The target is cytochrome c from Terriglobus albidus.

Target sequence: MRRLLMLTLMATSTLGAAVTADRLTELRARMDALQDMRDDLRDALDTKDGAKTAALSGEIVRLLQQDQAVWKEQGFDDVLKINQGTIELAEKIGSQAKNGETQHALESYLALQKSCASCHDLHPEKRVH

Starting binder sequence: MSRKELVDRTFAIYSDTHWLLRRTRKALAEAGGRDLEGIARVDRLLAANEAFSDAFWAYIASQ

Structure prediction before any mutation:
Amino acid sequence: MRRLLMLTLMATSTLGAAVTADRLTELRARMDALQDMRDDLRDALDTKDGAKTAALSGEIVRLLQQDQAVWKEQGFDDVLKINQGTIELAEKIGSQAKNGETQHALESYLALQKSCASCHDLHPEKRVH
Amino acid sequence: MSRKELVDRTFAIYSDTHWLLRRTRKALAEAGGRDLEGIARVDRLLAANEAFSDAFWAYIASQ
């Protein structure tokens, strides 16, 4: 019984480490894609391309929702709150672009960048298990 | 200039600089990535912009 329990605990720990490594790889890839999309979003805002701004904002929301699922599963309430606010800012940019509110969309973009920086300051990738 | 305005304008400068440098780096990579010195210079400027931001926020936090 004690040997079976130790083997079960070792096997559980090994599977947990592999799931965590895969999750971190996917999270890093999404964060890289989010950075590229935010750069493209700024390009679209500068050229007043409302359709492209709305499309990129939607993709940013989609990727942030995948991150949100990770933060919820991990129970990181502080990160969850910031990430939800970041999603709302990205949605706001898309709406403002559709309405032709370019200056307001640029202000919302700056707020989005601040929200991303705030989340990174919590170093949530170092907390994932 | 108010403290809020100083903070907002400084972050906007950081954000614009970061974006421009990333665009420059992307252009060098898309041209085949053969200008290794140019890429290294852009990477140093990116690091300098991060150091500027870190120092600024440390100063603000000390107030």

All structures here are predicted, and each edit's effect on binding is computed from them rather than measured.

## Round 1

Q: What does F11Y+R23Q+K26R do to the starting binder?

A: Predicted affinity is much lower, so the start remains the incumbent. On the binder's first helix, Phe11 rests against target Leu110, Gln113 and Lys114, while binder Arg23 and Lys26 form salt bridges within the target's acidic patch of Asp39, Asp40 and Asp43. Losing Arg23's charge may hurt, but the variant cannot be placed reliably enough to tell.

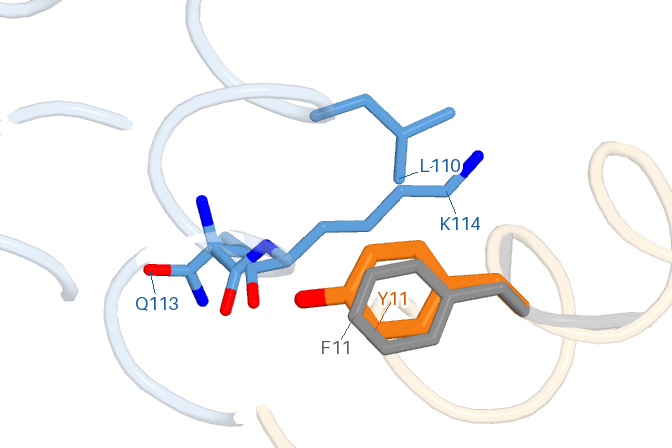
F11Y laid onto the earlier pose, with the old side chain gray, the new one orange, and target Leu110, Gln113 and Lys114 blue. Here and below, any dashes link polar atoms that lie close in one sampled model; a bond that most other predictions lack is treated as absent in the text.

## Round 2

Q: How does F11Y+R23Q+L46F fare?

A: It is expected to be a much stronger binder and becomes the incumbent. The pose shifts: binder Tyr11 hydrogen-bonds to target Gln35 and Arg38 and nestles against Gln113, Cys116, Ala117 and His120, a partly polar site that plausibly suits a ring bearing a hydroxyl. Binder Gln23 hydrogen-bonds to target Asp43 in place of arginine's salt bridges, and binder Arg3 gains a bridge to target Asp121. Phe46, on the binder's second helix, makes no lasting target contact, just as leucine made none. Round 1 shares F11Y+R23Q, so the choice at position 26 or 46 evidently matters too.

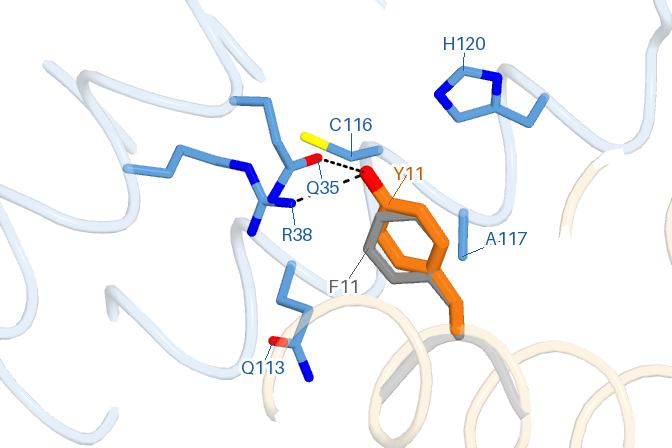
F11Y with target Gln35, Arg38, Gln113 and His120, the old binder laid onto the new pose.

## Round 3

Q: What follows from D8A+R22L?

A: The pair is predicted to be very harmful and is dropped. Binder Asp8 lies against target Lys114, and binder Arg22 forms salt bridges with target Asp36, Asp39 and Asp40. No dependable pose emerges, perhaps because leucine offers those carboxylates no charge and alanine shortens the reach of position 8.

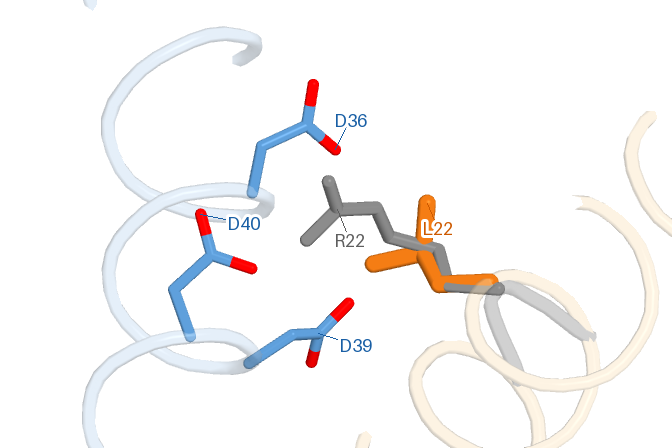
R22L overlaid on the earlier pose, beside target Asp36, Asp39 and Asp40.

## Round 4

Q: Does H18N+W19Q help or hurt?

A: Predicted affinity falls sharply, and the incumbent stays. Binder His18 touches target Gln35 and hydrogen-bonds to Asp39; binder Trp19 covers target Asp39 and Arg42 and hydrogen-bonds to Asp43. The smaller amides can also hydrogen-bond but probably cover less surface, though their placement is uncertain.

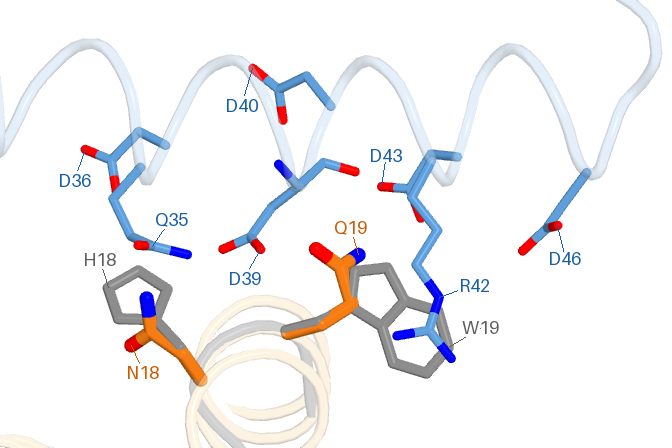
H18N+W19Q on the earlier pose, with target Gln35, Asp39, Arg42 and Asp43.

## Round 5

Q: What is the effect of R22M+K26R+A61G?

A: A much weaker binder is expected, so none is kept. Binder Met22 touches target Asp36 but loses arginine's salt bridges, whereas binder Arg26 preserves lysine's bridges to target Asp40 and Asp43. Binder Gly61 only grazes target His123, against which alanine sits. Lost charge at position 22 is a likely contributor, although glycine may also loosen the second helix.

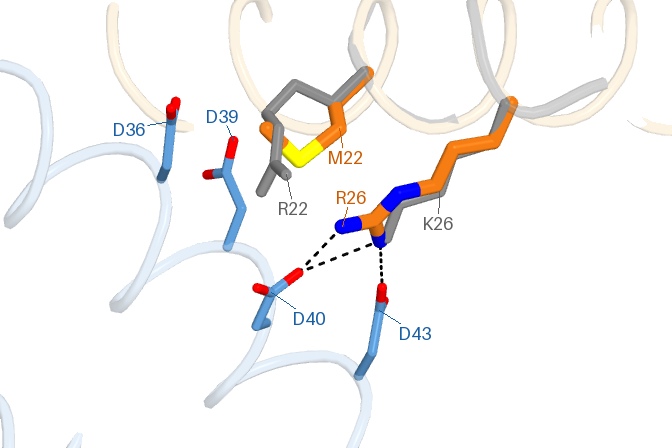
R22M+K26R with target Asp36, Asp39, Asp40 and Asp43.

## Round 6

Q: How does A12H+Y14F+A61V compare with the incumbent?

A: Its predicted affinity is far lower, and it is set aside. Binder Ala12 skims target Gln113, while binder Tyr14 and Ala61 meet target Gln35 and His123, respectively. Larger replacements for the alanines might crowd the interface, but without a trustworthy pose the cause stays open.

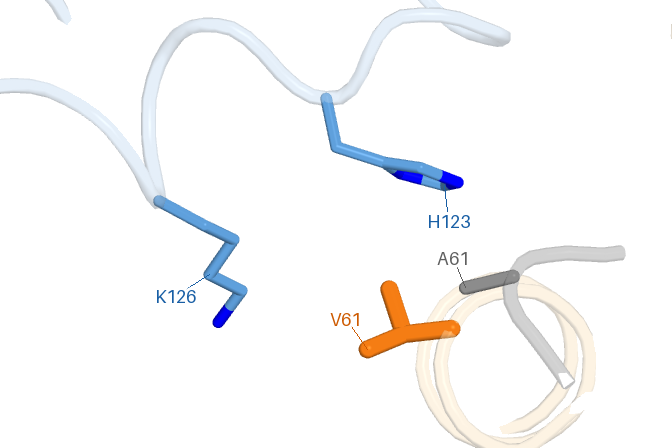
A61V near target His123 and Lys126.

## Round 7

Q: What happens with Y11K+S15T+D16S?

A: Together these edits are predicted to be very harmful, leaving the incumbent in place. Binder Tyr11 and Ser15 hydrogen-bond to target Arg38, and binder Asp16 pairs with target Arg42. The new contacts are unresolved, but adding a positive charge and removing a negative one near these arginines is plausibly unfavorable.

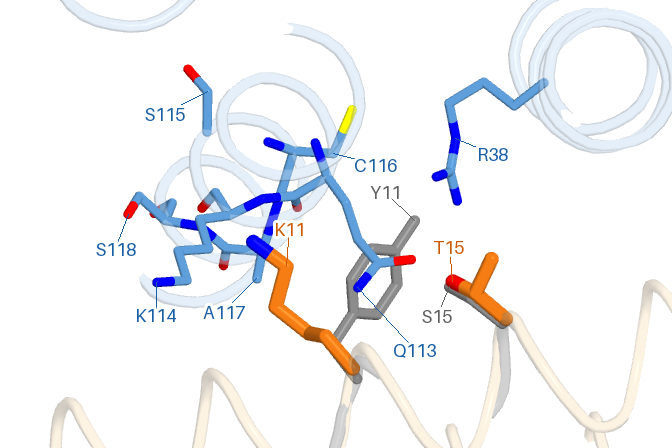
Y11K+S15T superimposed on the earlier pose, with target Arg38 and Gln113 through Ser118.

## Round 8

Q: Is V7W+Q23Y+K26H expected to bind more strongly or more weakly?

A: Much more weakly, by prediction, so it is discarded. Binder Val7 fits against target Ala117 and Asp121, where tryptophan may be too bulky. Binder Gln23 and Lys26 engage the target's acidic patch, and a mostly neutral histidine would replace lysine's charge poorly. No reliable pose separates these possibilities.

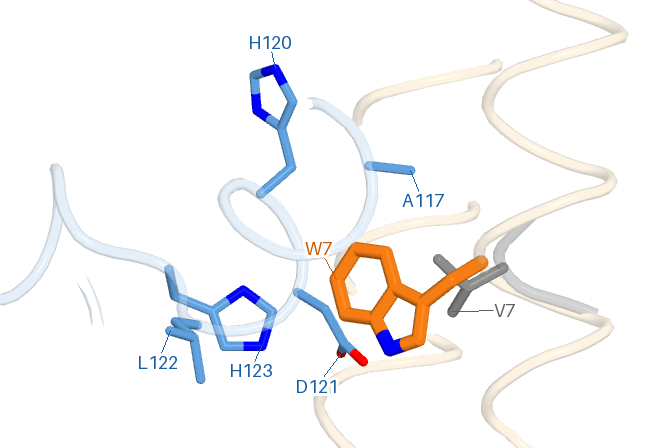
V7W on the earlier pose, near target Ala117, His120 and Asp121.

## Round 9

Q: Where does R3E+D16E+A61V lead?

A: To far lower predicted affinity, with the incumbent retained. Binder Arg3 and Asp16 form salt bridges with target Asp121 and Arg42, respectively. The variant's placement is unclear, but binder Glu3 could repel arginine's former partner, and Val61 again adds bulk near target His123.

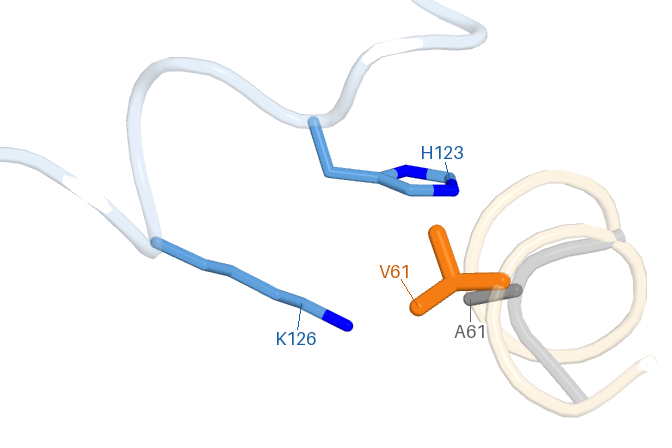
A61V laid onto the earlier pose, with target His123 and Lys126.

## Round 10

Q: What about R3K+I60G?

A: This is expected to be a much weaker binder and is not adopted. Lysine keeps the charge with which binder Arg3 engages target Asp121, and binder Ile60 only brushes target Asp121 and His123, so the old contacts explain little and the new ones are uncertain. Lysine's shorter reach or glycine's flexibility may matter.

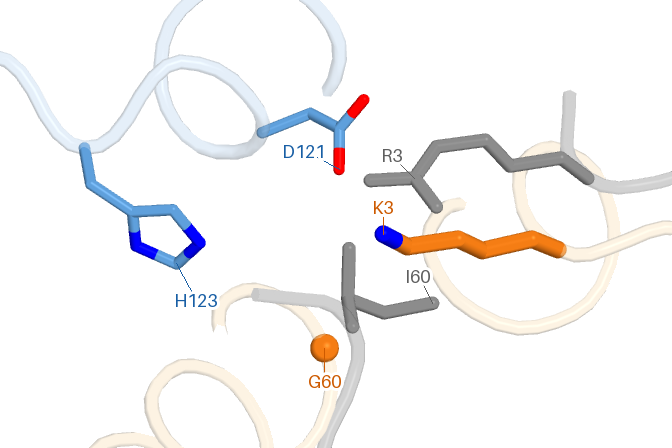
R3K+I60G with target Asp121 and His123.

## Round 11

Q: How does the design respond to Y11L+A12Q?

A: Predicted affinity drops steeply, and the incumbent stands. Leucine cannot reproduce binder Tyr11's hydrogen bonds to target Gln35 and Arg38, while glutamine needs more room than alanine beside target Gln113. Either could explain why the variant finds no convincing pose.

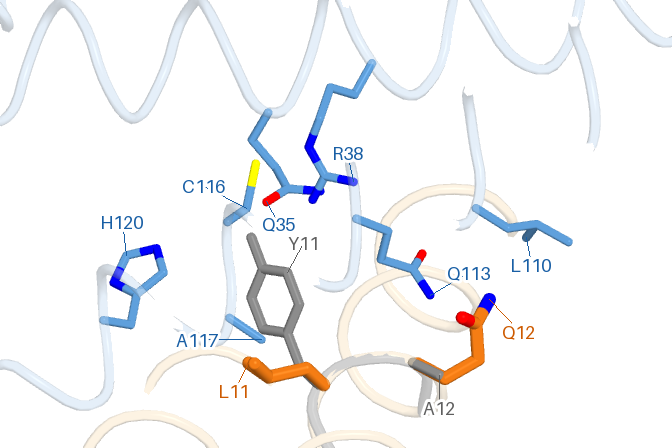
Y11L+A12Q over the earlier pose, with target Gln35, Arg38, Leu110 and Gln113.

## Round 12

Q: What does R22M+I60V change?

A: It is predicted to be very harmful and is rejected. Valine trims a binder residue that hardly meets the target, whereas methionine removes the charge facing target Asp36, Asp39 and Asp40. Although the pose is unsettled, rounds 3 and 5 also point to losing binder Arg22 as the likelier cause.

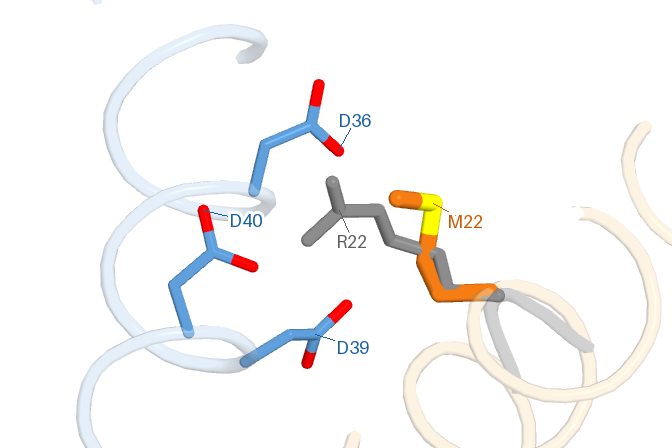
R22M set on the earlier pose, facing target Asp36, Asp39 and Asp40.

## Round 13

Q: How does V7L+H18Y turn out?

A: Predicted affinity is much lower, so neither edit carries forward. Both enlarge binder residues already in contact: Val7 with target Ala117 and Asp121, and His18 with target Gln35 and Asp39. Crowding or loss of histidine's hydrogen bond is plausible, though the modelled complex is too uncertain to show either.

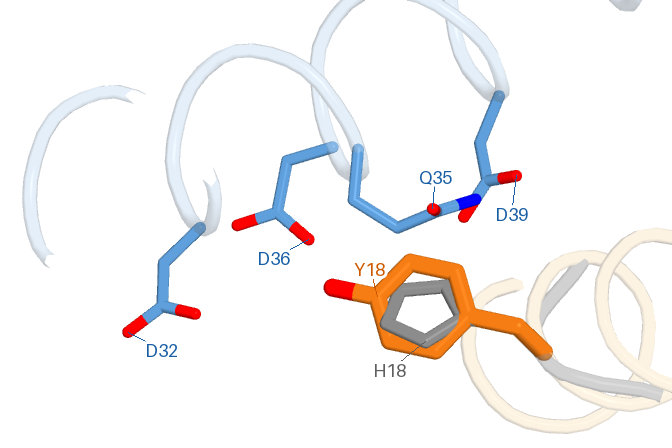
H18Y on the earlier pose, among target Asp32, Gln35, Asp36 and Asp39.

## Round 14

Q: What is predicted for D16Y+Q23E?

A: A far weaker binder is expected, and the incumbent holds. Tyrosine cannot form binder Asp16's salt bridge to target Arg42, and glutamate puts a negative charge where binder Gln23 hydrogen-bonds to target Asp43. Repulsion there may contribute to the lack of a clear pose.

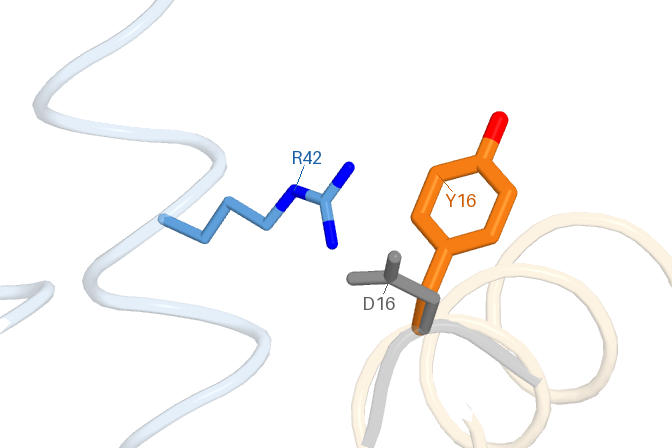
D16Y overlaid on the earlier pose, next to target Arg42.

## Round 15

Q: Is D8S+R22E+Q23R helpful, harmless or harmful?

A: It is predicted to be very harmful and is left behind. Binder Glu22 would face the target aspartates that pair with arginine, and binder Ser8 may lose contact with target Lys114. Restoring binder Arg23 apparently cannot compensate, and no credible placement results.

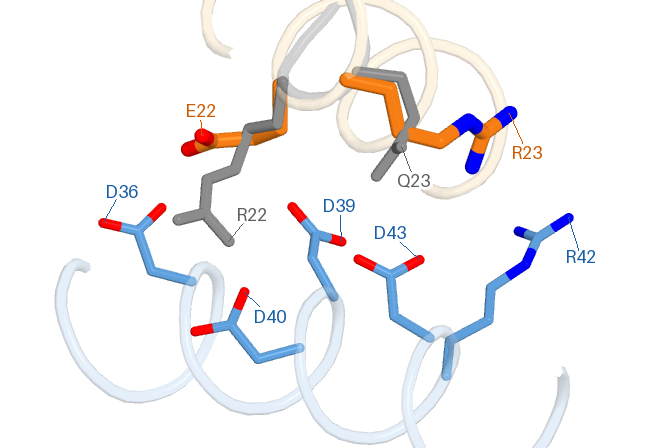
R22E+Q23R on the earlier pose, with target Asp36, Asp39, Asp40 and Asp43.

## Round 16

Q: What comes of W19R+L36E?

A: Predicted affinity is higher, and this becomes the incumbent. Like tryptophan, binder Arg19 lies against target Asp39 and Arg42, but it trades a hydrogen bond to target Asp43 for salt bridges with Asp43 and Asp46. These seem to outweigh the like charge of nearby target Arg42 and the lost polar links from binder Tyr11, Ser15 and Asp16 to target Gln35, Arg38 and Arg42, respectively. Binder position 36, on the second helix, has no persistent target contact before or after, so W19R is the likelier contributor, though it is not tested alone.

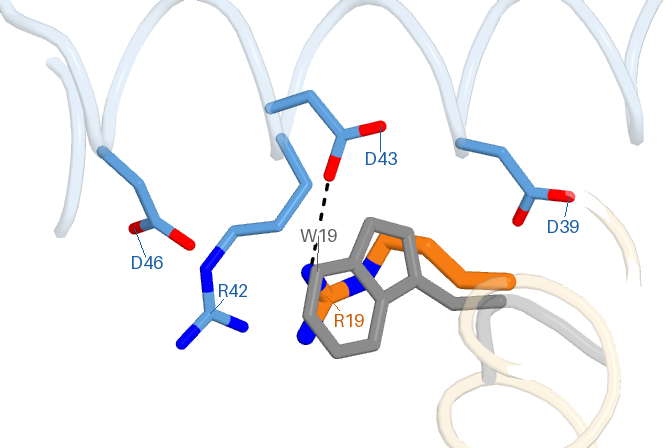
W19R with target Asp39, Arg42, Asp43 and Asp46.

## What the predictions favor

The best design carries F11Y+W19R+Q23 in place of the starting Phe11, Trp19 and Arg23 on its first helix, and L36E+L46F on its second. It is expected to be a much stronger binder than the start, with a confidently modelled interface.

Final sequence: MSRKELVDRTYAIYSDTHRLLRQTRKALAEAGGRDEEGIARVDRLFAANEAFSDAFWAYIASQ

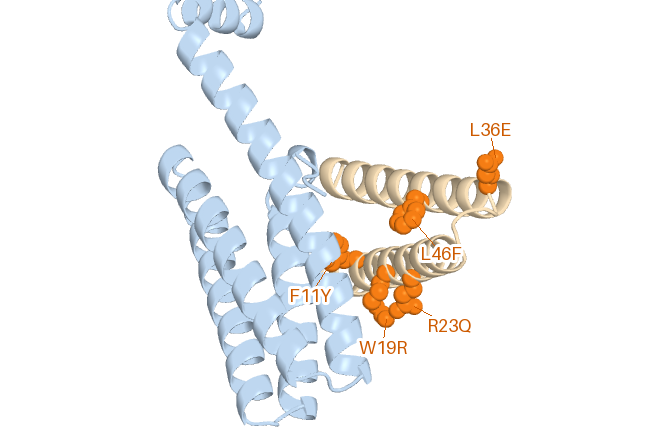
The final complex, with the target pale blue, the binder pale orange and side chains that differ from the start as orange spheres.

The predictions favor a first helix that meets the target's aspartates, from Asp36 to Asp46, with positive side chains at binder Arg19, Arg22 and Lys26 and hydrogen-bonding ones at His18 and Gln23. They also favor a hydroxyl-bearing ring at binder position 11, between target Arg38 and His120, a compact binder Val7 against target Ala117, and binder Arg3 opposite target Asp121. On the second helix, binder Asp54 pairs with target Arg127, while binder Trp57, Ile60 and Ala61 provide nonpolar surface around target Pro124.

The predictions disfavor variants that remove the charge at binder position 22, point acids at target aspartates, lose the ring at 11, enlarge 7, 12 or 61, or put glycine at 60 or 61. Because every round combines edits, each of these preferences remains an inference.